Mutating a minibinder against a RapZ C-terminal domain-containing protein

The target is a RapZ C-terminal domain-containing protein from Actinomycetes, or possibly one domain of it.

Target sequence: MSRLIEVSSFGFGHDPAPAAHDVRDLRPFRDPHLSPEFRHMTAKDLKVRRTVMATPGVVNLVVSVLASVDAYLDAEYEGPVRIAVGCTGGRHRAPTVAIALHAVMSGFVDTARDMHPSLGALGVSYLGRGLSVSLSHRDIDKPVIQR

Starting binder, 64 residues: SRLEDLEALAALFLRLRKSKSGRRFVDRVFQRLFDDDDDDGDDDERFDRAYRTITRRIEELRRR

Backbone model:
Amino acid sequence: MSRLIEVSSFGFGHDPAPAAHDVRDLRPFRDPHLSPEFRHMTAKDLKVRRTVMATPGVVNLVVSVLASVDAYLDAEYEGPVRIAVGCTGGRHRAPTVAIALHAVMSGFVDTARDMHPSLGALGVSYLGRGLSVSLSHRDIDKPVIQR
Amino acid sequence: SRLEDLEALAALFLRLRKSKSGRRFVDRVFQRLFDDDDDDGDDDERFDRAYRTITRRIEELRRR
């Protein structure tokens, strides 16, 4: 039987956080947009994802979200577990973490490892779990110079 | 590869040892990987067992 996990990313600069059981604010972590080479890129590019995942504290945040999901899966509530992660623009940090959570919990080990070795290792632990994970990015395609 | 993934996992486990919540997460990851729900001992003892099991598996794979 498959439990549904819904992972979404968003930008606080665009609209309020979507409704979710766990909402994480990624604005305290270093913004890759401050580097000129990433200004016109998004988390769709692996180079952006690797840079975000190498930022101090980000792997630990991913671990903490995974623990949060385990808590909701253990609860009497049996509906979809909803996780939302946000940063200012919703283009770099939040979509990266959402992609990482999706890859890890889906057991997509190669995808997770490409972003960070710890994510590959975590993904192995989800093989055979049978979780159904959805992923959406509310603001990833919005213009860089407009928030 | 499986060896690379287990080596990364061992490194992650050591980083997570520092806090009680990290050690609990390690225990859940270990239970998933090895289908082991032996919860004898305190958090430190369970961590040591998990780490030794991972390290042993790494050594076995390196011999191939």

The site on the target is mostly helical. It offers nonpolar residues such as Val63, Leu66, Ala121, Leu122 and Val124, alongside acidic Asp70 and Asp74 and basic Arg113 and Arg129. The binder meets it with its first and second helices. All structures and outcomes here are computed predictions, untested by experiment. Each trial mutates the parent, meaning the best binder so far.

Trial 1. Asp35, in a binder loop, has no lasting contact with the target. Does Asp35 to Asn make a better binder?

Prediction: No, they are on par, and the parent stays. Asn35 finds no steady partner either, so this charge seems to matter little.

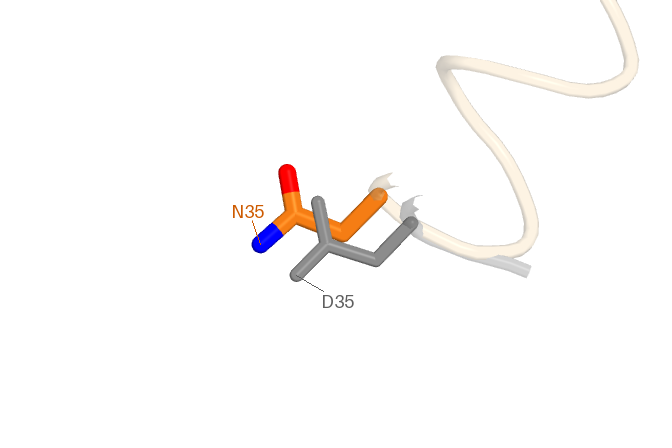
Asp35 to Asn, with the old side chain gray and the new one orange; target residues, blue in close-ups, are too distant to appear here. Throughout, dashed lines are the polar contacts of just the one model drawn; the text follows the consensus of the predictions, so the two can differ.

Trial 2. Glu4, in the first helix, grazes target Arg113, while Arg28, in the second, forms salt bridges with target Asp70 and Asp74. Would Glu4 to Lys with Arg28 to His tighten or loosen the grip?

Prediction: Loosen it. The variant cannot be placed reliably on the target. Histidine is probably too short and too rarely charged to keep those bridges, and Lys4 may repel Arg113; either could be responsible.

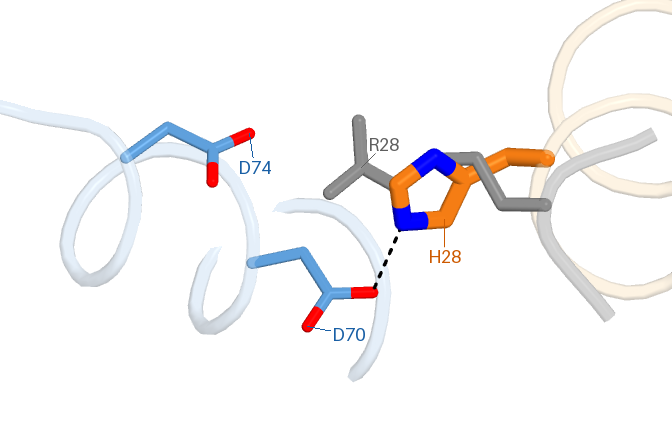
Arg28 to His, with target Asp70 and Asp74.

Trial 3. Asp5, in the first helix, forms a salt bridge with target Arg113 and rests against target Val124. Will Asp5 to Tyr let the binder engage more strongly?

Prediction: No, less strongly. No clear binding arrangement emerges. A bulky, neutral ring likely cannot replace a small acid paired with arginine.

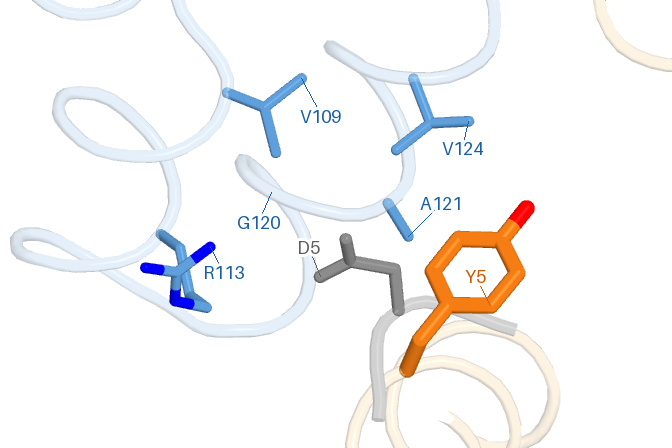
Asp5 to Tyr, with target Arg113, Ala121 and Val124.

Trial 4. The binder's Arg2 has no steady partner, Leu9 touches target Ala121, and Arg15 hydrogen-bonds to target Asn60. Arg32 pairs with target Asp70 and lies against target Tyr126 and the like-charged Arg129. Is binding preserved with Arg2 to Leu, Leu9 to Tyr, Arg15 to Gln and Arg32 to Asn?

Prediction: No, it is reduced. The new contacts are uncertain. Crowding at position 9 or a lost salt bridge at 32 is plausible, but no single mutation can be blamed.

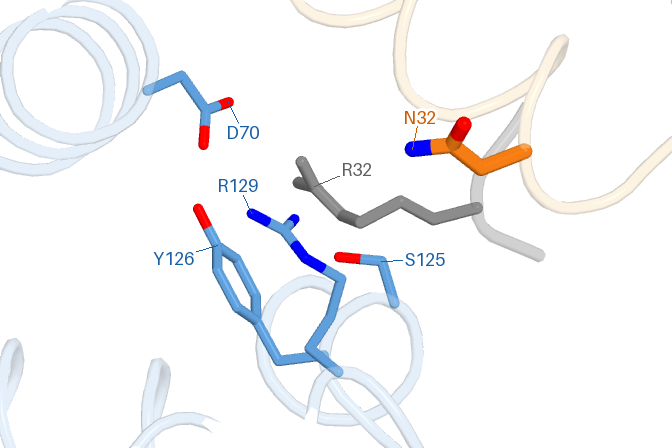
Arg32 to Asn, with target Asp70, Tyr126 and Arg129.

Trial 5. Ser1, at the binder's tip, brushes target Arg113, and Gly22, in the second helix, makes no steady contact. If Ser1 to Ile and Gly22 to Ala were the only differences, would binding remain the same?

Prediction: No, it would increase, and this variant becomes the parent. Ile1 lies against target Val124, and Ala22 just reaches target Val63. The binder's Glu4 gains a salt bridge to target Arg113, although Arg2 also nears that positive charge and Arg32 leaves target Tyr126. Added nonpolar contact, a helix steadied by alanine, or both may explain the gain.

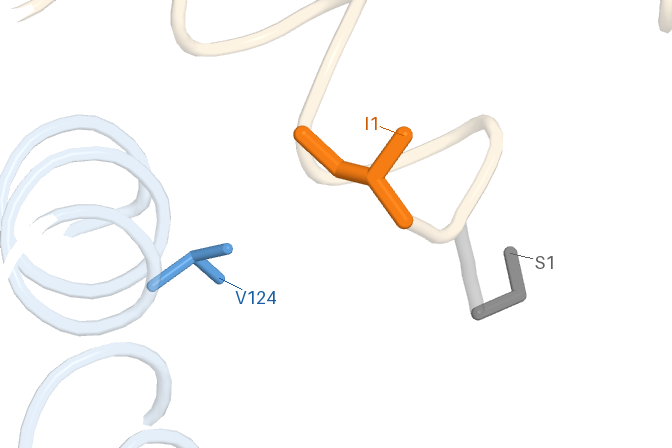
Ser1 to Ile, with target Val124 and the old binder overlaid on the new pose.

Trial 6. In the second helix, Phe25 nestles among target Val63, Leu66, Ala67 and Leu122, and Leu33 meets target Val124 and Ser125. How does binding shift, if at all, with Phe25 to Thr and Leu33 to Thr?

Prediction: It shifts far downward. The binder has no dependable placement. Small, polar threonines probably cannot cover this largely nonpolar surface.

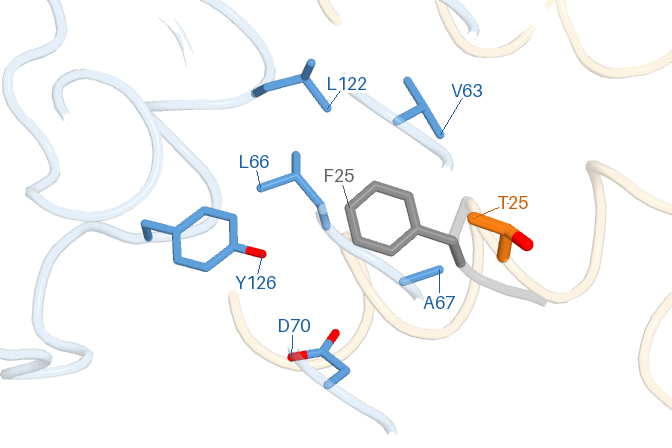
Phe25 to Thr, with target Val63, Leu66, Ala67 and Leu122.

Trial 7. Along the first helix, Leu9, Leu12 and Leu16 touch target Ala121, Leu122 and Val63 respectively. The binder's Arg32 pairs with target Asp70, beside Arg129. Do Leu9 to Val, Leu12 to Val, Leu16 to Lys and Arg32 to Met make a better binder?

Prediction: No, a much poorer one. Its position on the target is unresolved. Shorter side chains, a charge facing Val63 and the removal of a salt bridge could all contribute.

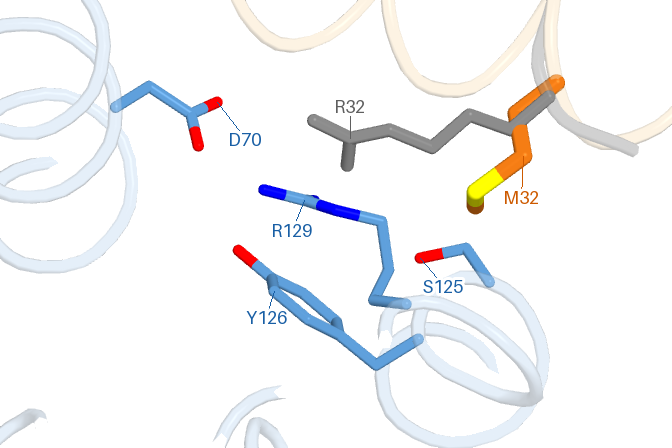
Arg32 to Met, overlaid on the parent's pose, with target Asp70, Ser125 and Arg129.

Trial 8. The binder's Ile1 and Asp5 both touch target Val124, and Asp5 pairs with target Arg113. Ser21 and Gln31, in the second helix, have no steady partners. Would Ile1 to Ser, Asp5 to Glu, Ser21 to Glu and Gln31 to Met tighten or loosen the grip?

Prediction: Loosen it greatly. No trustworthy set of contacts emerges. Serine gives up isoleucine's nonpolar bulk, and glutamate may be too long at position 5 despite keeping the charge, but the effects cannot be separated.

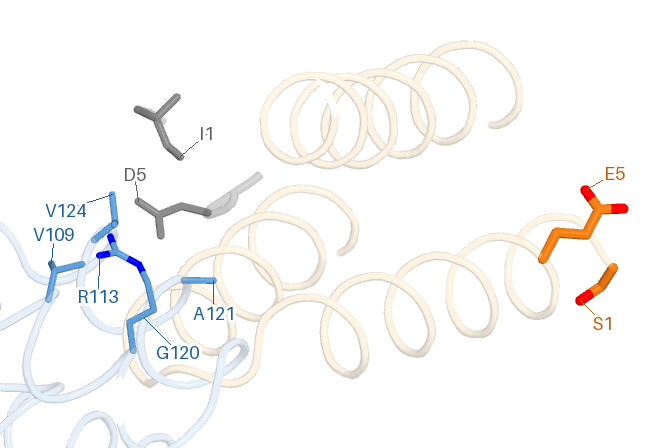
Asp5 to Glu and Ile1 to Ser, overlaid on the parent's pose, with target Arg113, Ala121 and Val124.

Trial 9. The binder's Arg2 sits near the like-charged target Arg113, and Ala8, in the first helix, touches target Pro117. Will Arg2 to Ala with Ala8 to Asn let the binder engage more strongly?

Prediction: No, less strongly. Ala2 has no steady partner, and Asn8 still meets Pro117. The binder's Arg32 gains a hydrogen bond to the backbone of target Ser125, but Glu4 loses its bridge to Arg113. That loss, or a polar amide against proline, may outweigh any relief from repulsion.

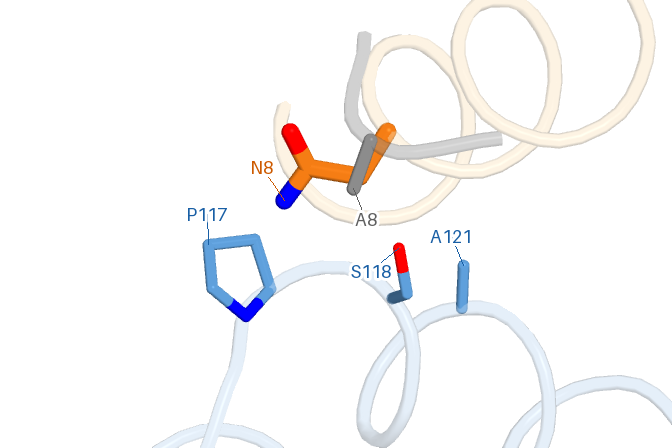
Ala8 to Asn, with target Pro117, Ser118 and Ala121.

Trial 10. In the parent's first helix, Arg15 leans on target Val59. Is binding preserved with Arg15 to Leu?

Prediction: No, it is sharply reduced. Leu15 also touches Val59, so the contacts do not explain the drop. This position, near target Asn60, may prefer a polar side chain.

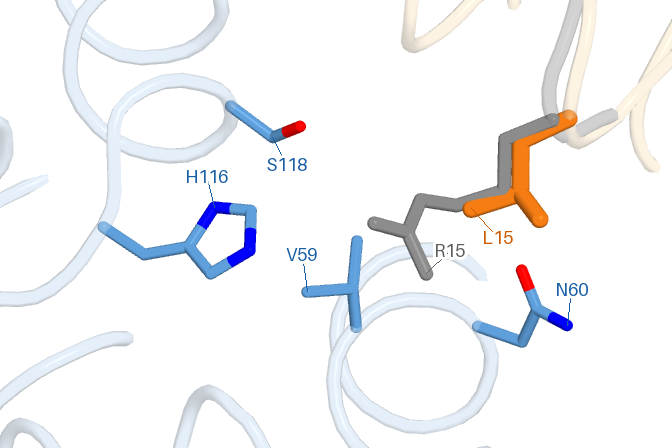
Arg15 to Leu, with target Val59, Asn60, His116 and Ser118.

Trial 11. Val26, in the second helix, makes no steady contact with the target. If Val26 to Leu were the only difference, would binding remain the same?

Prediction: No, it would increase greatly, giving a new parent. Leu26 has no steady target partner either, yet the interface shifts. The binder's Ile1 moves from target Val124 to Ala121, and Asp5 settles against target Gly120 and Ala121. Glu4 loses its bridge to target Arg113, and Phe25 leaves target Leu122. The benefit seems indirect, perhaps through how the binder's helices fit together.

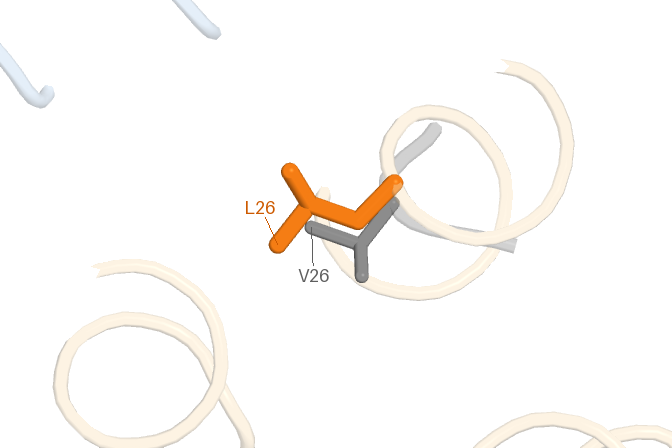
Val26 to Leu, with no target residue near enough to draw.

Trial 12. The binder's Arg15 now only skims target Asn60 and Ser118, while Phe25 covers target Val63, Leu66 and Ala67. Its loop residues Asp40 and Arg64 have no steady partners. How does binding shift, if at all, with Arg15 to Gln, Phe25 to Tyr, Asp40 to Arg and Arg64 to Gln?

Prediction: It shifts upward, and all four mutations pass into the parent. Gln15 hydrogen-bonds to Asn60. Tyr25 keeps the ring's contacts, reaches target Asp70 and hydrogen-bonds to target Tyr126. Adding polar bonds while retaining nonpolar cover is a likely reason, though no mutation is tested alone.

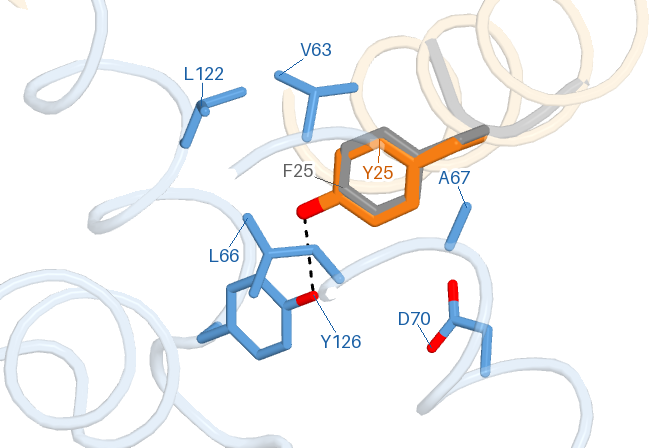
Phe25 to Tyr, with target Val63, Leu66, Ala67, Asp70 and Tyr126.

Trial 13. The binder's Asp5 pairs with target Arg113 and sits against Gly120 and Ala121, while its Leu33 meets target Val124 and Ser125. Do Asp5 to Gly and Leu33 to Ala make a better binder?

Prediction: No, a far poorer one. The complex cannot be modelled with confidence. Each helix probably loses an anchor, and glycine may also destabilize the first.

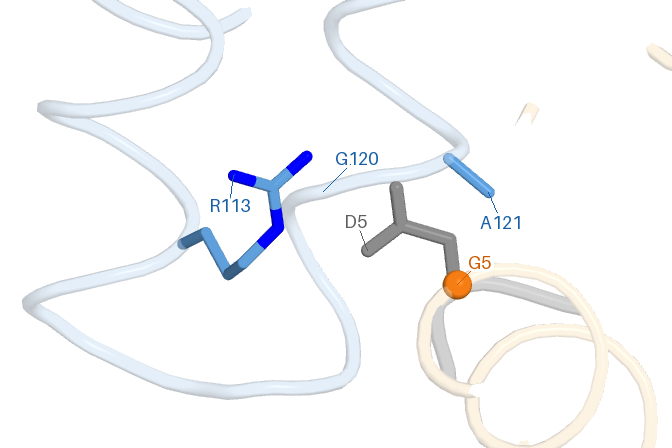
Asp5 to Gly, overlaid on the parent's pose, with target Arg113, Gly120 and Ala121.

Trial 14. Val29, in the second helix, rests against target Leu122 and Ser125. Would Val29 to Gln tighten or loosen the grip?

Prediction: Loosen it. Gln29 hydrogen-bonds to Ser125 and touches target Tyr126, but no longer meets Leu122. The binder's Ile1 and Asp5 also slip off target Ala121 and Gly120 respectively. The new bond apparently cannot repay the loss of a compact nonpolar fit.

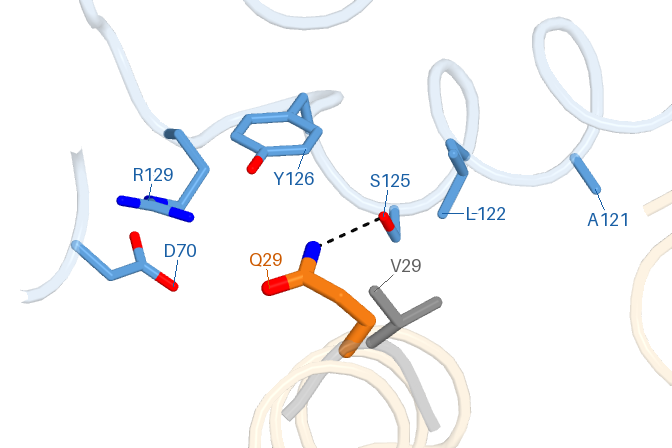
Val29 to Gln, with target Leu122, Ser125 and Tyr126.

Trial 15. The parent's Asp5 bridges to target Arg113 beside Gly120 and Ala121, and its Arg32 lies against target Ser125 and the like-charged Arg129. Will Asp5 to Ser with Arg32 to Lys let the binder engage more strongly?

Prediction: No, less strongly. Ser5 hydrogen-bonds to the backbone of target Pro117, and Lys32 keeps only Ser125. The binder's Ala8 reaches target Ser118, Leu12 trades target Leu122 for Val59, and Gln15 loses its bond to target Asn60. Without the salt bridge the first helix may slide, though Lys32 could contribute.

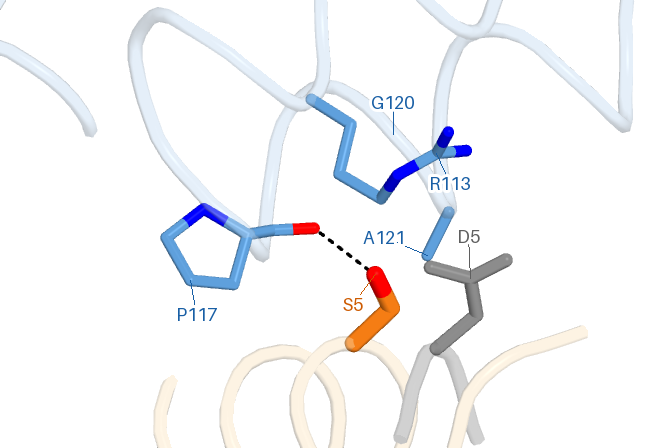
Asp5 to Ser, with target Arg113, Pro117, Gly120 and Ala121.

Trial 16. The binder's Arg2 touches target Arg113, Ala8 meets target Pro117, Ala22 grazes target Val63, and Leu33 covers target Val124 and Ser125. Is binding preserved with Arg2 to Phe, Ala8 to Val, Ala22 to Gln and Leu33 to Met?

Prediction: No, it is reduced. Phe2 finds no steady partner, Val8 adds target Ser118 and Ala121, and Met33 keeps leucine's contacts. Gln22 rests on Val63 and hydrogen-bonds to the backbone of target Asn60, while Arg32 bonds to Ser125. However, the binder's Ile1 and Leu9 lose Ala121, and Asp5 loses target Gly120. Extra bulk, perhaps at position 8, may lift the first helix.

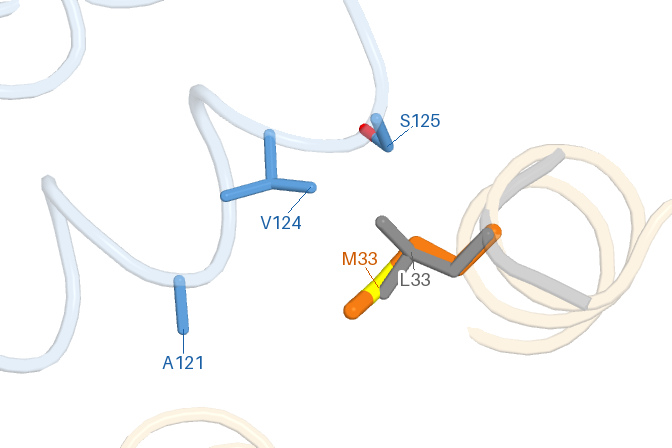
Leu33 to Met, with target Ala121, Val124 and Ser125.

The best design is the one from trial 12, predicted to bind far better than the start. It carries Ser1 to Ile, Arg15 to Gln, Gly22 to Ala, Phe25 to Tyr, Val26 to Leu, Asp40 to Arg and Arg64 to Gln.

Final sequence: IRLEDLEALAALFLQLRKSKSARRYLDRVFQRLFDDDDDRGDDDERFDRAYRTITRRIEELRRQ

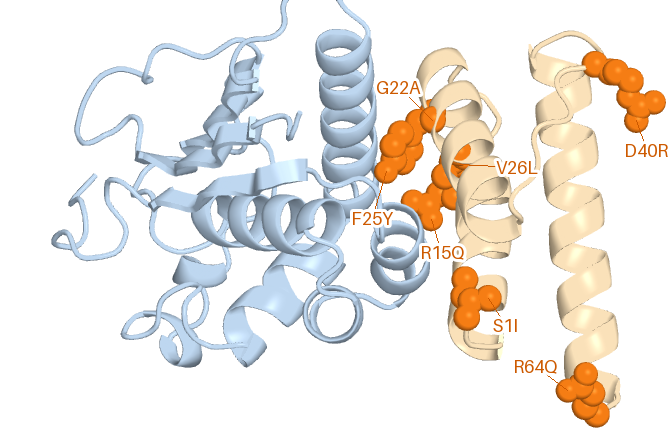
The final complex, with the target pale blue, the binder pale orange and side chains that differ from the start as orange spheres.

Against this target, the predictions favor two helices with a nonpolar face edged by polar partners. The binder's Ile1, Leu9, Leu12, Leu16, Val29 and Leu33 cover target Val63, Ala121, Leu122 and Val124, with an aromatic ring at 25 and a small residue at 8. Around them, Asp5 pairs with target Arg113, Arg28 with target Asp70 and Asp74, Gln15 with target Asn60, and the Tyr25 hydroxyl with target Tyr126. Leucine is strongly favored over valine at 26, despite lacking steady target contact.

The predictions disfavor tyrosine at 5, leucine at 15 and glutamine at 29, each tested alone. With less certainty, because the mutations come in groups, they also argue against other replacements of Asp5, giving up Arg28, enlarging Ala8, and shrinking or adding charge to the nonpolar face.